# Shaping a minibinder against Endonuclease VII

The surface this binder covers on Endonuclease VII, from an unclassified Kyanoviridae virus, is part helix and part loop. A small hydrophobic patch, built around a leucine and a tyrosine, lies among acidic and basic side chains. The binder is a 94-residue helical miniprotein whose first helix runs mainly along the target's loops, while its second lies against the target's helices.

The target sequence, which may be one domain of the protein: MRVCNKCGETKEFKSFSPKGKRVDGSRKYSSHCKPCQAKVKKERYSPERKREKDLKSKYGITLNEYDDMLTRQNYKCAICGTDDTTFSNGKRFHVDHCHTTGKVRGLLCGKCNVALGHIGDNIDTLSRMINYLNDNHTDPLQTSGNY

The starting binder: QLSYDILQEQIKNFVRFIRRRVKENKDPEDAVYEVKRLQRRAFRRFKIEMSRELAKILKAKNKDKYEELKEAFKKIMEQFKDVGEEILEEIKEQ

Folding the sequences together gives this model.
């Protein structure tokens, strides 16, 4: 049995992390129990640290790199230029990356992120969509012979 | 390159962005944290860009334009600081 220096509770040695051996051969244990170690770890996390960890694991970028892109894009979507992030759930611009290279390309609003995802980065498909719109565009104000 | 008009536009876009984020963030403490973090970073970036522009004018030996632009940049950064304080006060009033 060992007393945790953080919570003051007496717990079995299995609730403590091993830390090697003393000169007499007896096992050393951490001063905090495993639940208190987890609590201290959680208390050290700030929203900034959590967000940077998520960005790093998903996209390989830091929070500073995200904020740099945001500033360079003038706080707007890299495609349509909207400053509105509310399409999905009002969070933040989505990090976009090339599916082939994994390289981060920029920050997109929800609508542009979803639209680009549906196209699957297929340039030929996008070019065909441009041609379709150009060939079939009708100006609502110049429509003649409505019958 | 950076001009006074471009910097003013960037500040206007920052303010629109931050006010939207504050409106949609239902945790006032998290909103204060986000405003302070983003404003601090923007302030530092704008200062660096302004210093670079002033250095270009000084290299061109245009002392009158240097002093004019330096004063204009000082005023715009005071506006930026004031807007940040205004936004933080608005969060506290909610």
């Amino acid at each position: 049995m060992r007393v945790c220096n953080k919570c003051g509770e007496t717990k079995e040695f299995k609730s403590f992390s091993p830390k090697g051996k003393r000169v007499d051969g007896s096992r050393k244990y951490s001063s905090h129990c495993k639940p208190c170690q987890a609590k201290v770890k959680k208390e050290r996390y700030s929203p900034e640290r959590k967000r940077e960890k998520d960005l790093k694991s998903k996209y390989g970028i830091t929070l500073n790199e995200y904020d740099d892109m945001l500033t360079r894009q003038n706080y707007k979507c890299a495609i349509c230029g909207t400053d509105d992030t509310t399409f999905s759930n009002g969070k933040r611009f989505h990090v976009d990356h090339c599916h082939t290279t994994g390289k981060v390309r920029g920050l997109l609003c929800g609508k542009c992120n979803v639209a680009l995802g549906h196209i699957g980065d297929n340039i030929d498909t996008l070019s065909r969509m441009i041609n379709y719109l150009n060939d079939n565009h009708t100006d609502p104000l110049q429509t003649s012979g409505n019958y | 390159q950076l001009s006074y008009d471009i910097l003013q536009e960037q500040i206007k876009n920052f303010v629109r962005f931050i006010r939207r984020r504050v409106k949609e963030n239902k945790d006032p403490e998290d909103a204060v944290y986000e405003v302070k973090r983003l404003q601090r970073r923007a302030f530092r970036r704008f200062k660096i860009e302004m210093s670079r522009e002033l250095a270009k004018i000084l290299k061109a030996k245009n002392k009158d334009k240097y002093e004019e632009l330096k004063e204009a940049f000082k005023k715009i950064m005071e506006q930026f600081k004031d807007v940040g304080e205004e936004i933080l006060e608005e969060i506290k009033e909610q």

All structures and binding outcomes here are computational estimates, and none has been measured. Each mutant is built on the current lead, the best design so far, and compared with it. Every swap is in the binder.

## 1. Asparagine 13 to lysine, arginine 37 to glutamate

Binder Asn13, on the first helix, hydrogen-bonds to target Asn74. Arg37, on the second, forms salt bridges with target Glu48 and Asp67, rests against Leu63 and sits near the like charge of Arg51.

The mutant ranks worse and cannot be placed reliably on the target. A glutamate facing acidic side chains is a plausible cause, though the swap at position 13 may contribute.

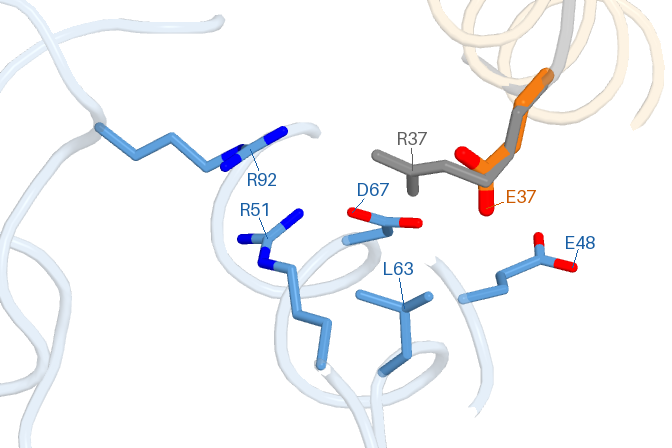
Arginine 37 to glutamate, overlaid on the earlier pose, with the old side chain gray, the new one orange and target Glu48, Arg51, Leu63, Asp67 and Arg92 blue. Each close-up shows one of several predicted models, with close polar atoms joined by dashes; the text counts only contacts that most of the models share.

## 2. Arginine 20 to tyrosine, tyrosine 33 to lysine

Binder Arg20 holds target Asp83 through both a salt bridge and a hydrogen bond to its backbone. Binder Tyr33 leans on target Glu48 and hydrogen-bonds to it.

These swaps are predicted to diminish binding, and no trustworthy arrangement emerges. Lysine could in principle pair with Glu48, so suspicion falls more on position 20, where tyrosine has no charge to offer Asp83.

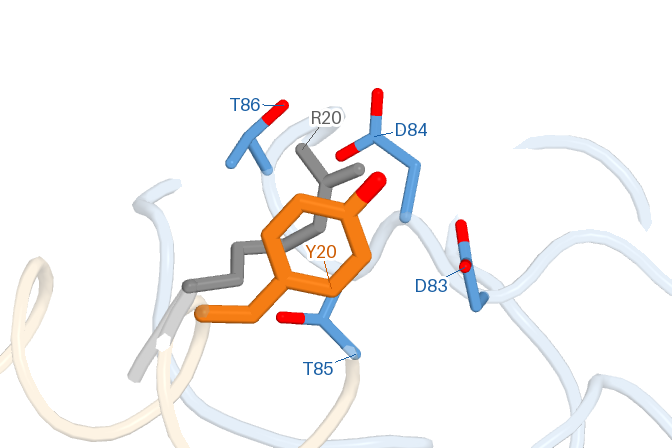
Arginine 20 to tyrosine, overlaid on the earlier pose beside target Asp83, Asp84, Thr85 and Thr86.

## 3. Phenylalanine 17 to valine, arginine 20 to histidine

Binder Phe17 covers the hydrophobic patch of target Leu70 and Tyr75. One turn along the helix, Arg20 reaches to target Asp83.

The modelled interface deteriorates, leaving the binder's position uncertain. Both replacements are shorter: valine probably leaves the patch underfilled, and histidine, usually neutral, is a poor partner for aspartate. Either could be responsible.

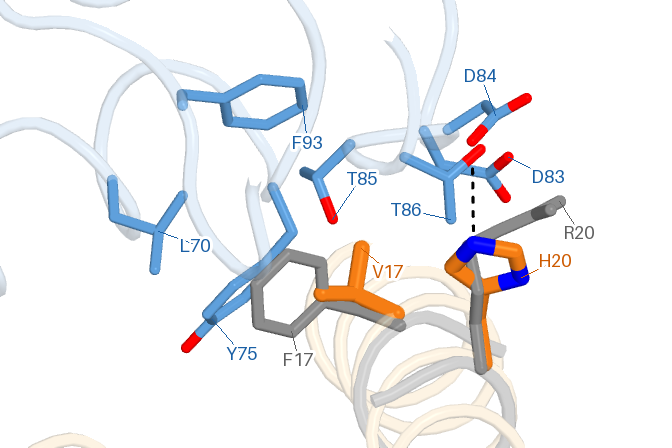
Phenylalanine 17 to valine and arginine 20 to histidine, with target residues including Leu70, Tyr75, Asp83 and Phe93.

## 4. Arginine 21 to tryptophan, tyrosine 33 to glutamate

Binder Arg21 hydrogen-bonds to the backbone of target Lys91, close to the positive charge of target Arg92. Tyr33 is again the binder ring against target Glu48.

The ranking is essentially unchanged, and the starting design remains the current lead. Trp21 keeps the backbone bond and also lies against Lys91, while binder Phe17 gains contact with target Thr85. However, Glu33 puts a negative charge beside Glu48, and binder Arg20 loses its bond to the backbone of target Asp83. Gains and losses may simply cancel.

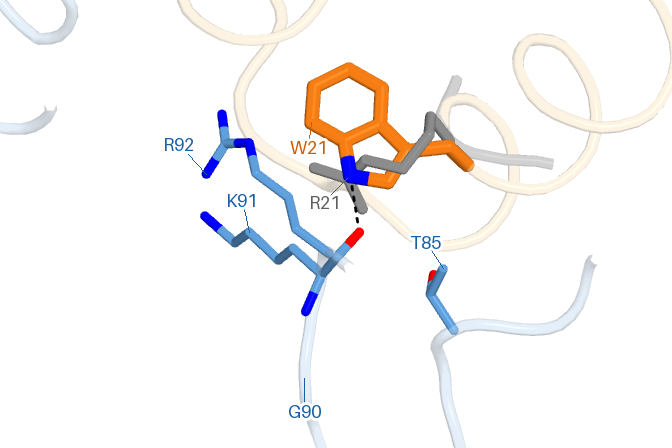
Arginine 21 to tryptophan among target Thr85, Gly90, Lys91 and Arg92.

## 5. Phenylalanine 14 to leucine, arginine 20 to lysine

Binder Phe14 sits against target Tyr75, and binder Arg20 engages the side chain and backbone of target Asp83.

This mutant is predicted to bind worse, with no dependable picture of its contacts. Since hydrophobicity and charge are preserved, shape may be what matters. Leucine lacks the flat aromatic face, and lysine cannot spread its hydrogen bonds as a guanidinium group does.

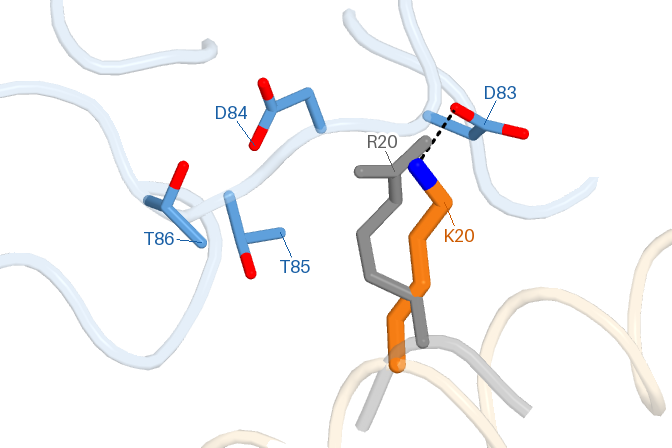
Arginine 20 to lysine next to target Asp83, Asp84, Thr85 and Thr86.

## 6. Glutamate 24 to serine, alanine 42 to valine

Binder Glu24 only grazes target Gly90, and binder Ala42 just reaches target Tyr75.

The pair is predicted to destabilize the complex, and the binder finds no convincing seat. Such faint original contacts do not explain the result, although both new residues are less comfortable in a helix than those they replace.

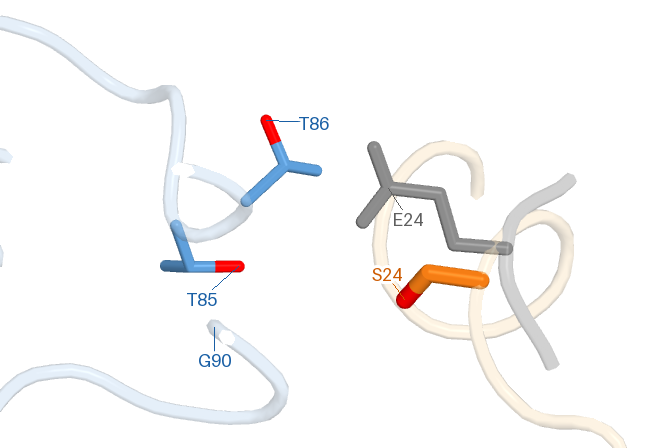
Glutamate 24 to serine near target Thr85, Thr86 and Gly90.

## 7. Glutamine 10 to threonine, arginine 21 to aspartate

Binder Gln10 brushes target Asn74 and Tyr75. Binder Arg21 bonds to the target backbone at Lys91, beside Arg92.

The mutant ranks worse, and its placement is unreliable. Aspartate would remove the repulsion with Arg92, but it cannot donate a hydrogen bond as arginine or tryptophan can. Like threonine, it is also a weak helix former, so the cause remains open.

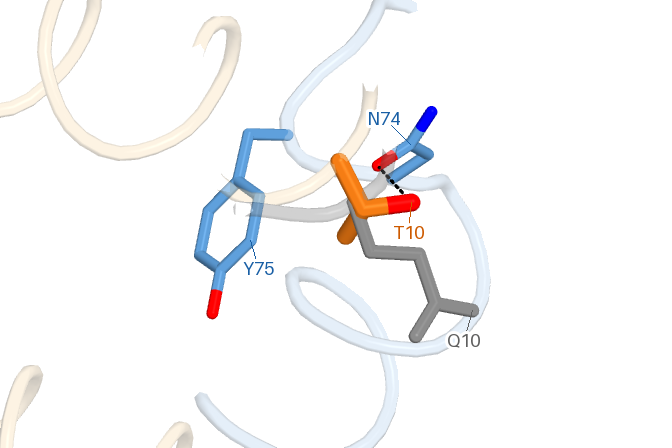
Glutamine 10 to threonine beside target Asn74 and Tyr75.

## 8. Phenylalanine 14 to aspartate, tyrosine 33 to tryptophan

Both swaps replace binder rings: Phe14 on target Tyr75, and Tyr33 on target Glu48.

Predicted binding diminishes, and the model settles on no clear orientation. The likelier culprit is aspartate, which would have to shed water to sit where a hydrophobic ring was. The extra bulk of tryptophan cannot be ruled out.

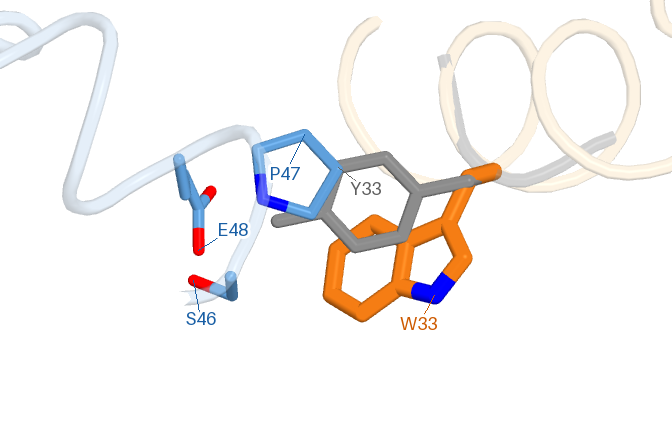
Tyrosine 33 to tryptophan, overlaid on the earlier pose with target Ser46, Pro47 and Glu48.

## 9. Glutamate 9 to alanine, glutamate 34 to proline

Binder Glu9 makes only glancing contact with target Asn74, whereas binder Glu34 forms a salt bridge with target Arg92.

The modelled interface deteriorates, and new contacts cannot be read with confidence. Proline removes the bridging charge and lacks the backbone amide hydrogen a helix needs, so it may well distort the second helix too.

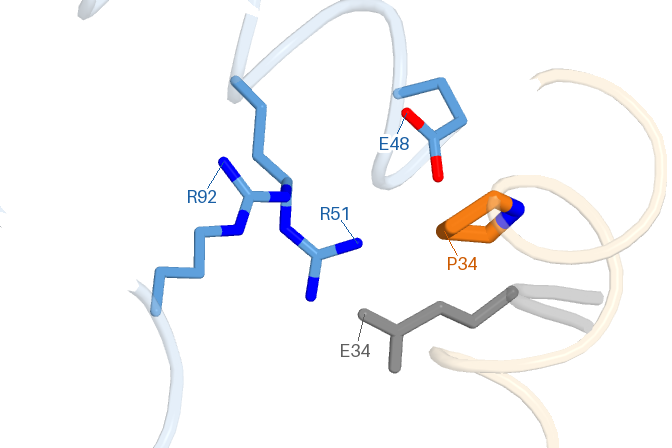
Glutamate 34 to proline with target Glu48, Arg51 and Arg92.

## 10. Arginine 45 to isoleucine, glutamate 78 to aspartate

Binder Arg45 rests on target Thr71, with its charge close to target Arg72. Glu78, on the binder's third helix, has no consistent contact with the target.

This mutant is predicted to bind far better and becomes the current lead, carrying both swaps forward. Ile45 nestles against target Asp68, Thr71 and Arg72, and binder Glu24 now meets target Lys91. Isoleucine probably relieves the repulsion while fitting the nonpolar parts of the surrounding side chains. Asp78 still makes no steady contact, which points toward position 45, but neither swap is tested alone.

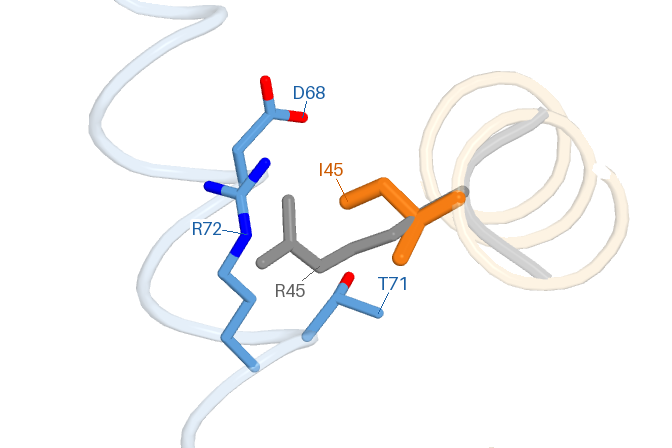
Arginine 45 to isoleucine, with the old binder overlaid on the new pose at target Asp68, Thr71 and Arg72.

## 11. Asparagine 13 to leucine, glutamate 24 to lysine

In the current lead, Asn13 hydrogen-bonds to target Asn74, and Glu24 lies against target Lys91.

The mutant ranks worse. Leu13 contacts target Asn74 and Lys76 but cannot make the hydrogen bond, although binder Gln10 gains one to Asn74. Lys24 leaves Lys91 and merely skims target Thr86. The loss of asparagine's bond, a positive charge introduced near Lys91, or both could account for the decline.

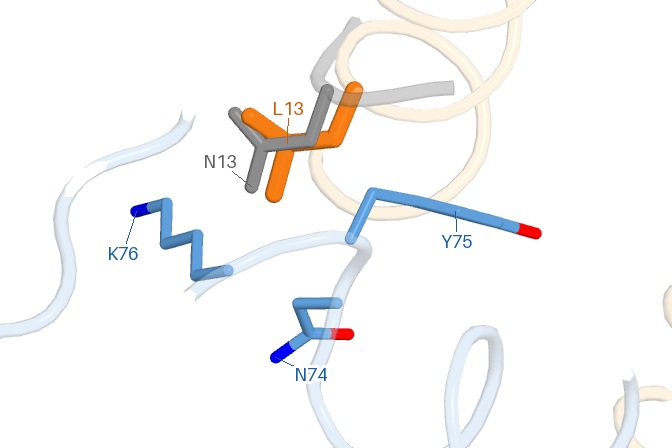
Asparagine 13 to leucine with target Asn74, Tyr75 and Lys76.

## 12. Glutamate 24 to glutamine, tyrosine 33 to alanine

Binder Glu24 again starts against target Lys91. Binder Tyr33 still leans on target Glu48, though without a hydrogen bond in the current lead.

Together the swaps are predicted to boost binding, and both are kept. Gln24 lightly touches target Thr85, Thr86 and Gly90, and Ala33 scarcely reaches Glu48. These sparser contacts do not explain the gain. Alanine's preference for helices may help, and the ring at position 33 appears dispensable.

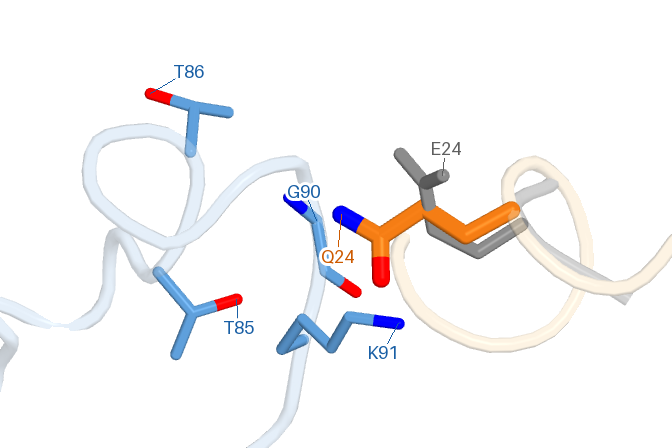
Glutamate 24 to glutamine among target Thr85, Thr86, Gly90 and Lys91.

## 13. Arginine 41 to tyrosine, alanine 42 to valine

Binder Arg41 lies across target Asn64 and Asp67 and forms a salt bridge with Asp68. Its neighbour Ala42 is just within reach of target Thr71 and Tyr75.

The swaps are predicted to destabilize the complex severely, and no credible docking remains. A rigid ring beside a branched valine may crowd the target helix. The salt bridge would also go, but that need not be the cause. Valine 42 appears in mutant 6 as well, which makes it a suspect without isolating it.

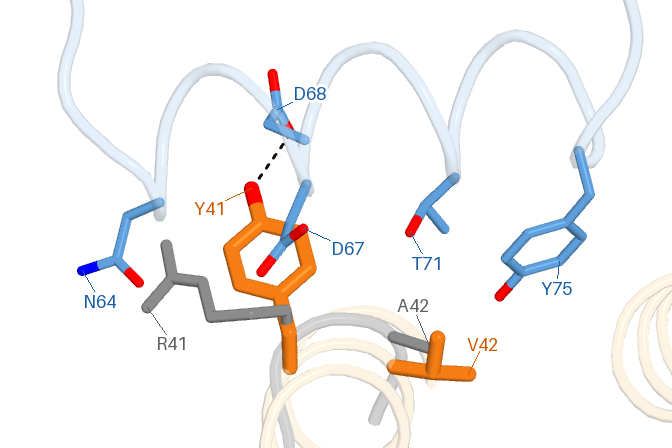
Arginine 41 to tyrosine and alanine 42 to valine, with target Asn64, Asp67, Asp68, Thr71 and Tyr75.

## 14. Arginine 21 to lysine, leucine 38 to tyrosine

In the current lead, Arg21 sits near target Arg92 without its earlier backbone bond, and binder Leu38 rests against target Asp67.

This mutant ranks far worse. Lys21 hydrogen-bonds to the backbone of target Lys91, and Tyr38 still contacts Asp67, but binder Glu34 loses its salt bridge to Arg92. Binder Arg37 is also no longer close to the like charges of target Arg51 and Arg92. Perhaps the larger tyrosine shifts the second helix, costing more than the eased repulsion returns, though lysine may share the blame.

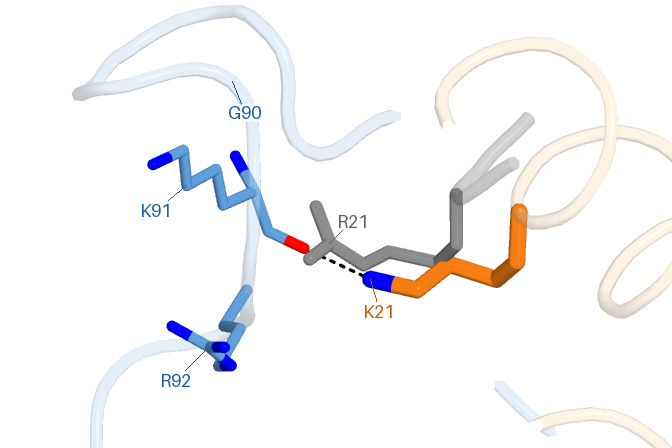
Arginine 21 to lysine beside target Gly90, Lys91 and Arg92.

## 15. Arginine 41 to threonine, alanine 42 to arginine

Binder Arg41 spans target Asn64 and Asp67 and pairs with Asp68, while binder Ala42 hardly meets target Thr71 and Tyr75.

The modelled interface improves, and this mutant becomes the current lead. Thr41 keeps contact with Asp67, and Arg42 stretches over Thr71 and Tyr75, while binder Phe46 loses its contact with Thr71. The salt bridge from position 41 is evidently not essential. Arginine's long, flexible chain may reach surface that alanine and valine cannot, although the credit belongs to the pair.

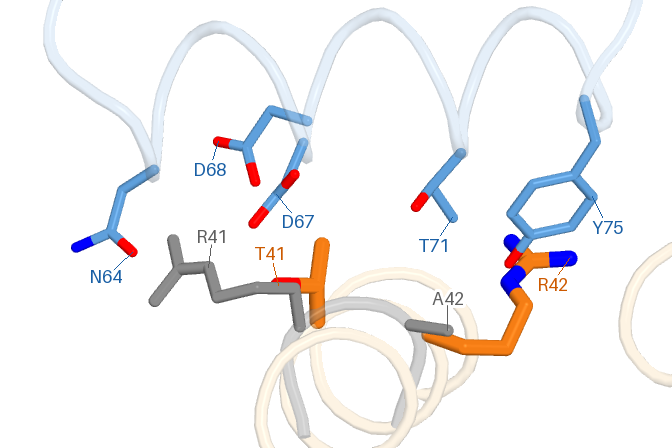
Arginine 41 to threonine and alanine 42 to arginine, with target Asn64, Asp67, Asp68, Thr71 and Tyr75.

## The resulting design

Mutant 15 is the best design overall, ranking far better than the start, with a confidently predicted interface. It carries Gln24, Ala33, Thr41, Arg42, Ile45 and Asp78. In its model, binder Gln24 rests against target Lys91, binder Asp30 meets target Pro47, and binder Arg44 forms a salt bridge with target Asp68.

Its sequence: QLSYDILQEQIKNFVRFIRRRVKQNKDPEDAVAEVKRLQRTRFRIFKIEMSRELAKILKAKNKDKYEELKEAFKKIMDQFKDVGEEILEEIKEQ

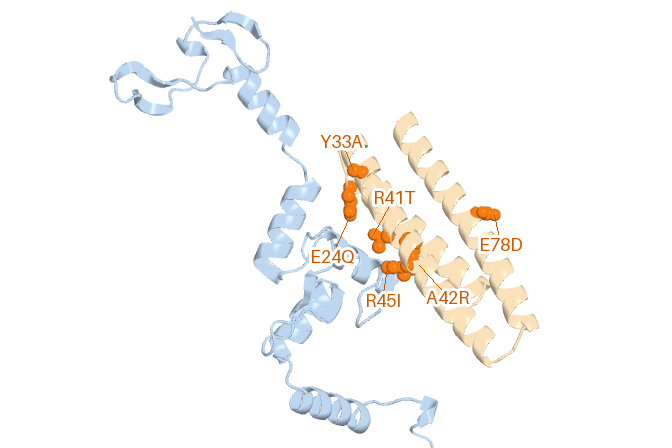
The whole final complex, with the target pale blue, the binder pale orange and side chains that differ from the start as orange spheres.

## What this target wants from a binder

Because swaps always come in pairs, preferences at single positions are inferences. On the binder's first helix, the predictions favor aromatic rings at positions 14 and 17 over the target's Leu70 and Tyr75 patch. Polar partners flank them: asparagine at 13 for target Asn74, and arginines at 16 and 20 for target Asp83, though position 16 is never varied.

On the second helix, they favor glutamate at 34 for target Arg92, arginine at 37 for target Glu48 and Asp67, and leucine at 38. Further along, they favor a compact threonine at 41 beside a long arginine at 42, and a hydrophobic residue such as isoleucine at 45, facing target Thr71 and Arg72. Neutral glutamine at 24 with small alanine at 33 also suits the model.

The predictions argue against acidic residues at binder positions 14 and 37, shorter substitutes at 17 and 20, proline at 34, tyrosine at 38 or 41, valine at 42, and a positive charge at 45. Even conservative swaps accompany predicted losses among the central contacts, whereas the predicted gains come at positions that begin loosely engaged or poorly matched in charge, together with the swaps paired with them.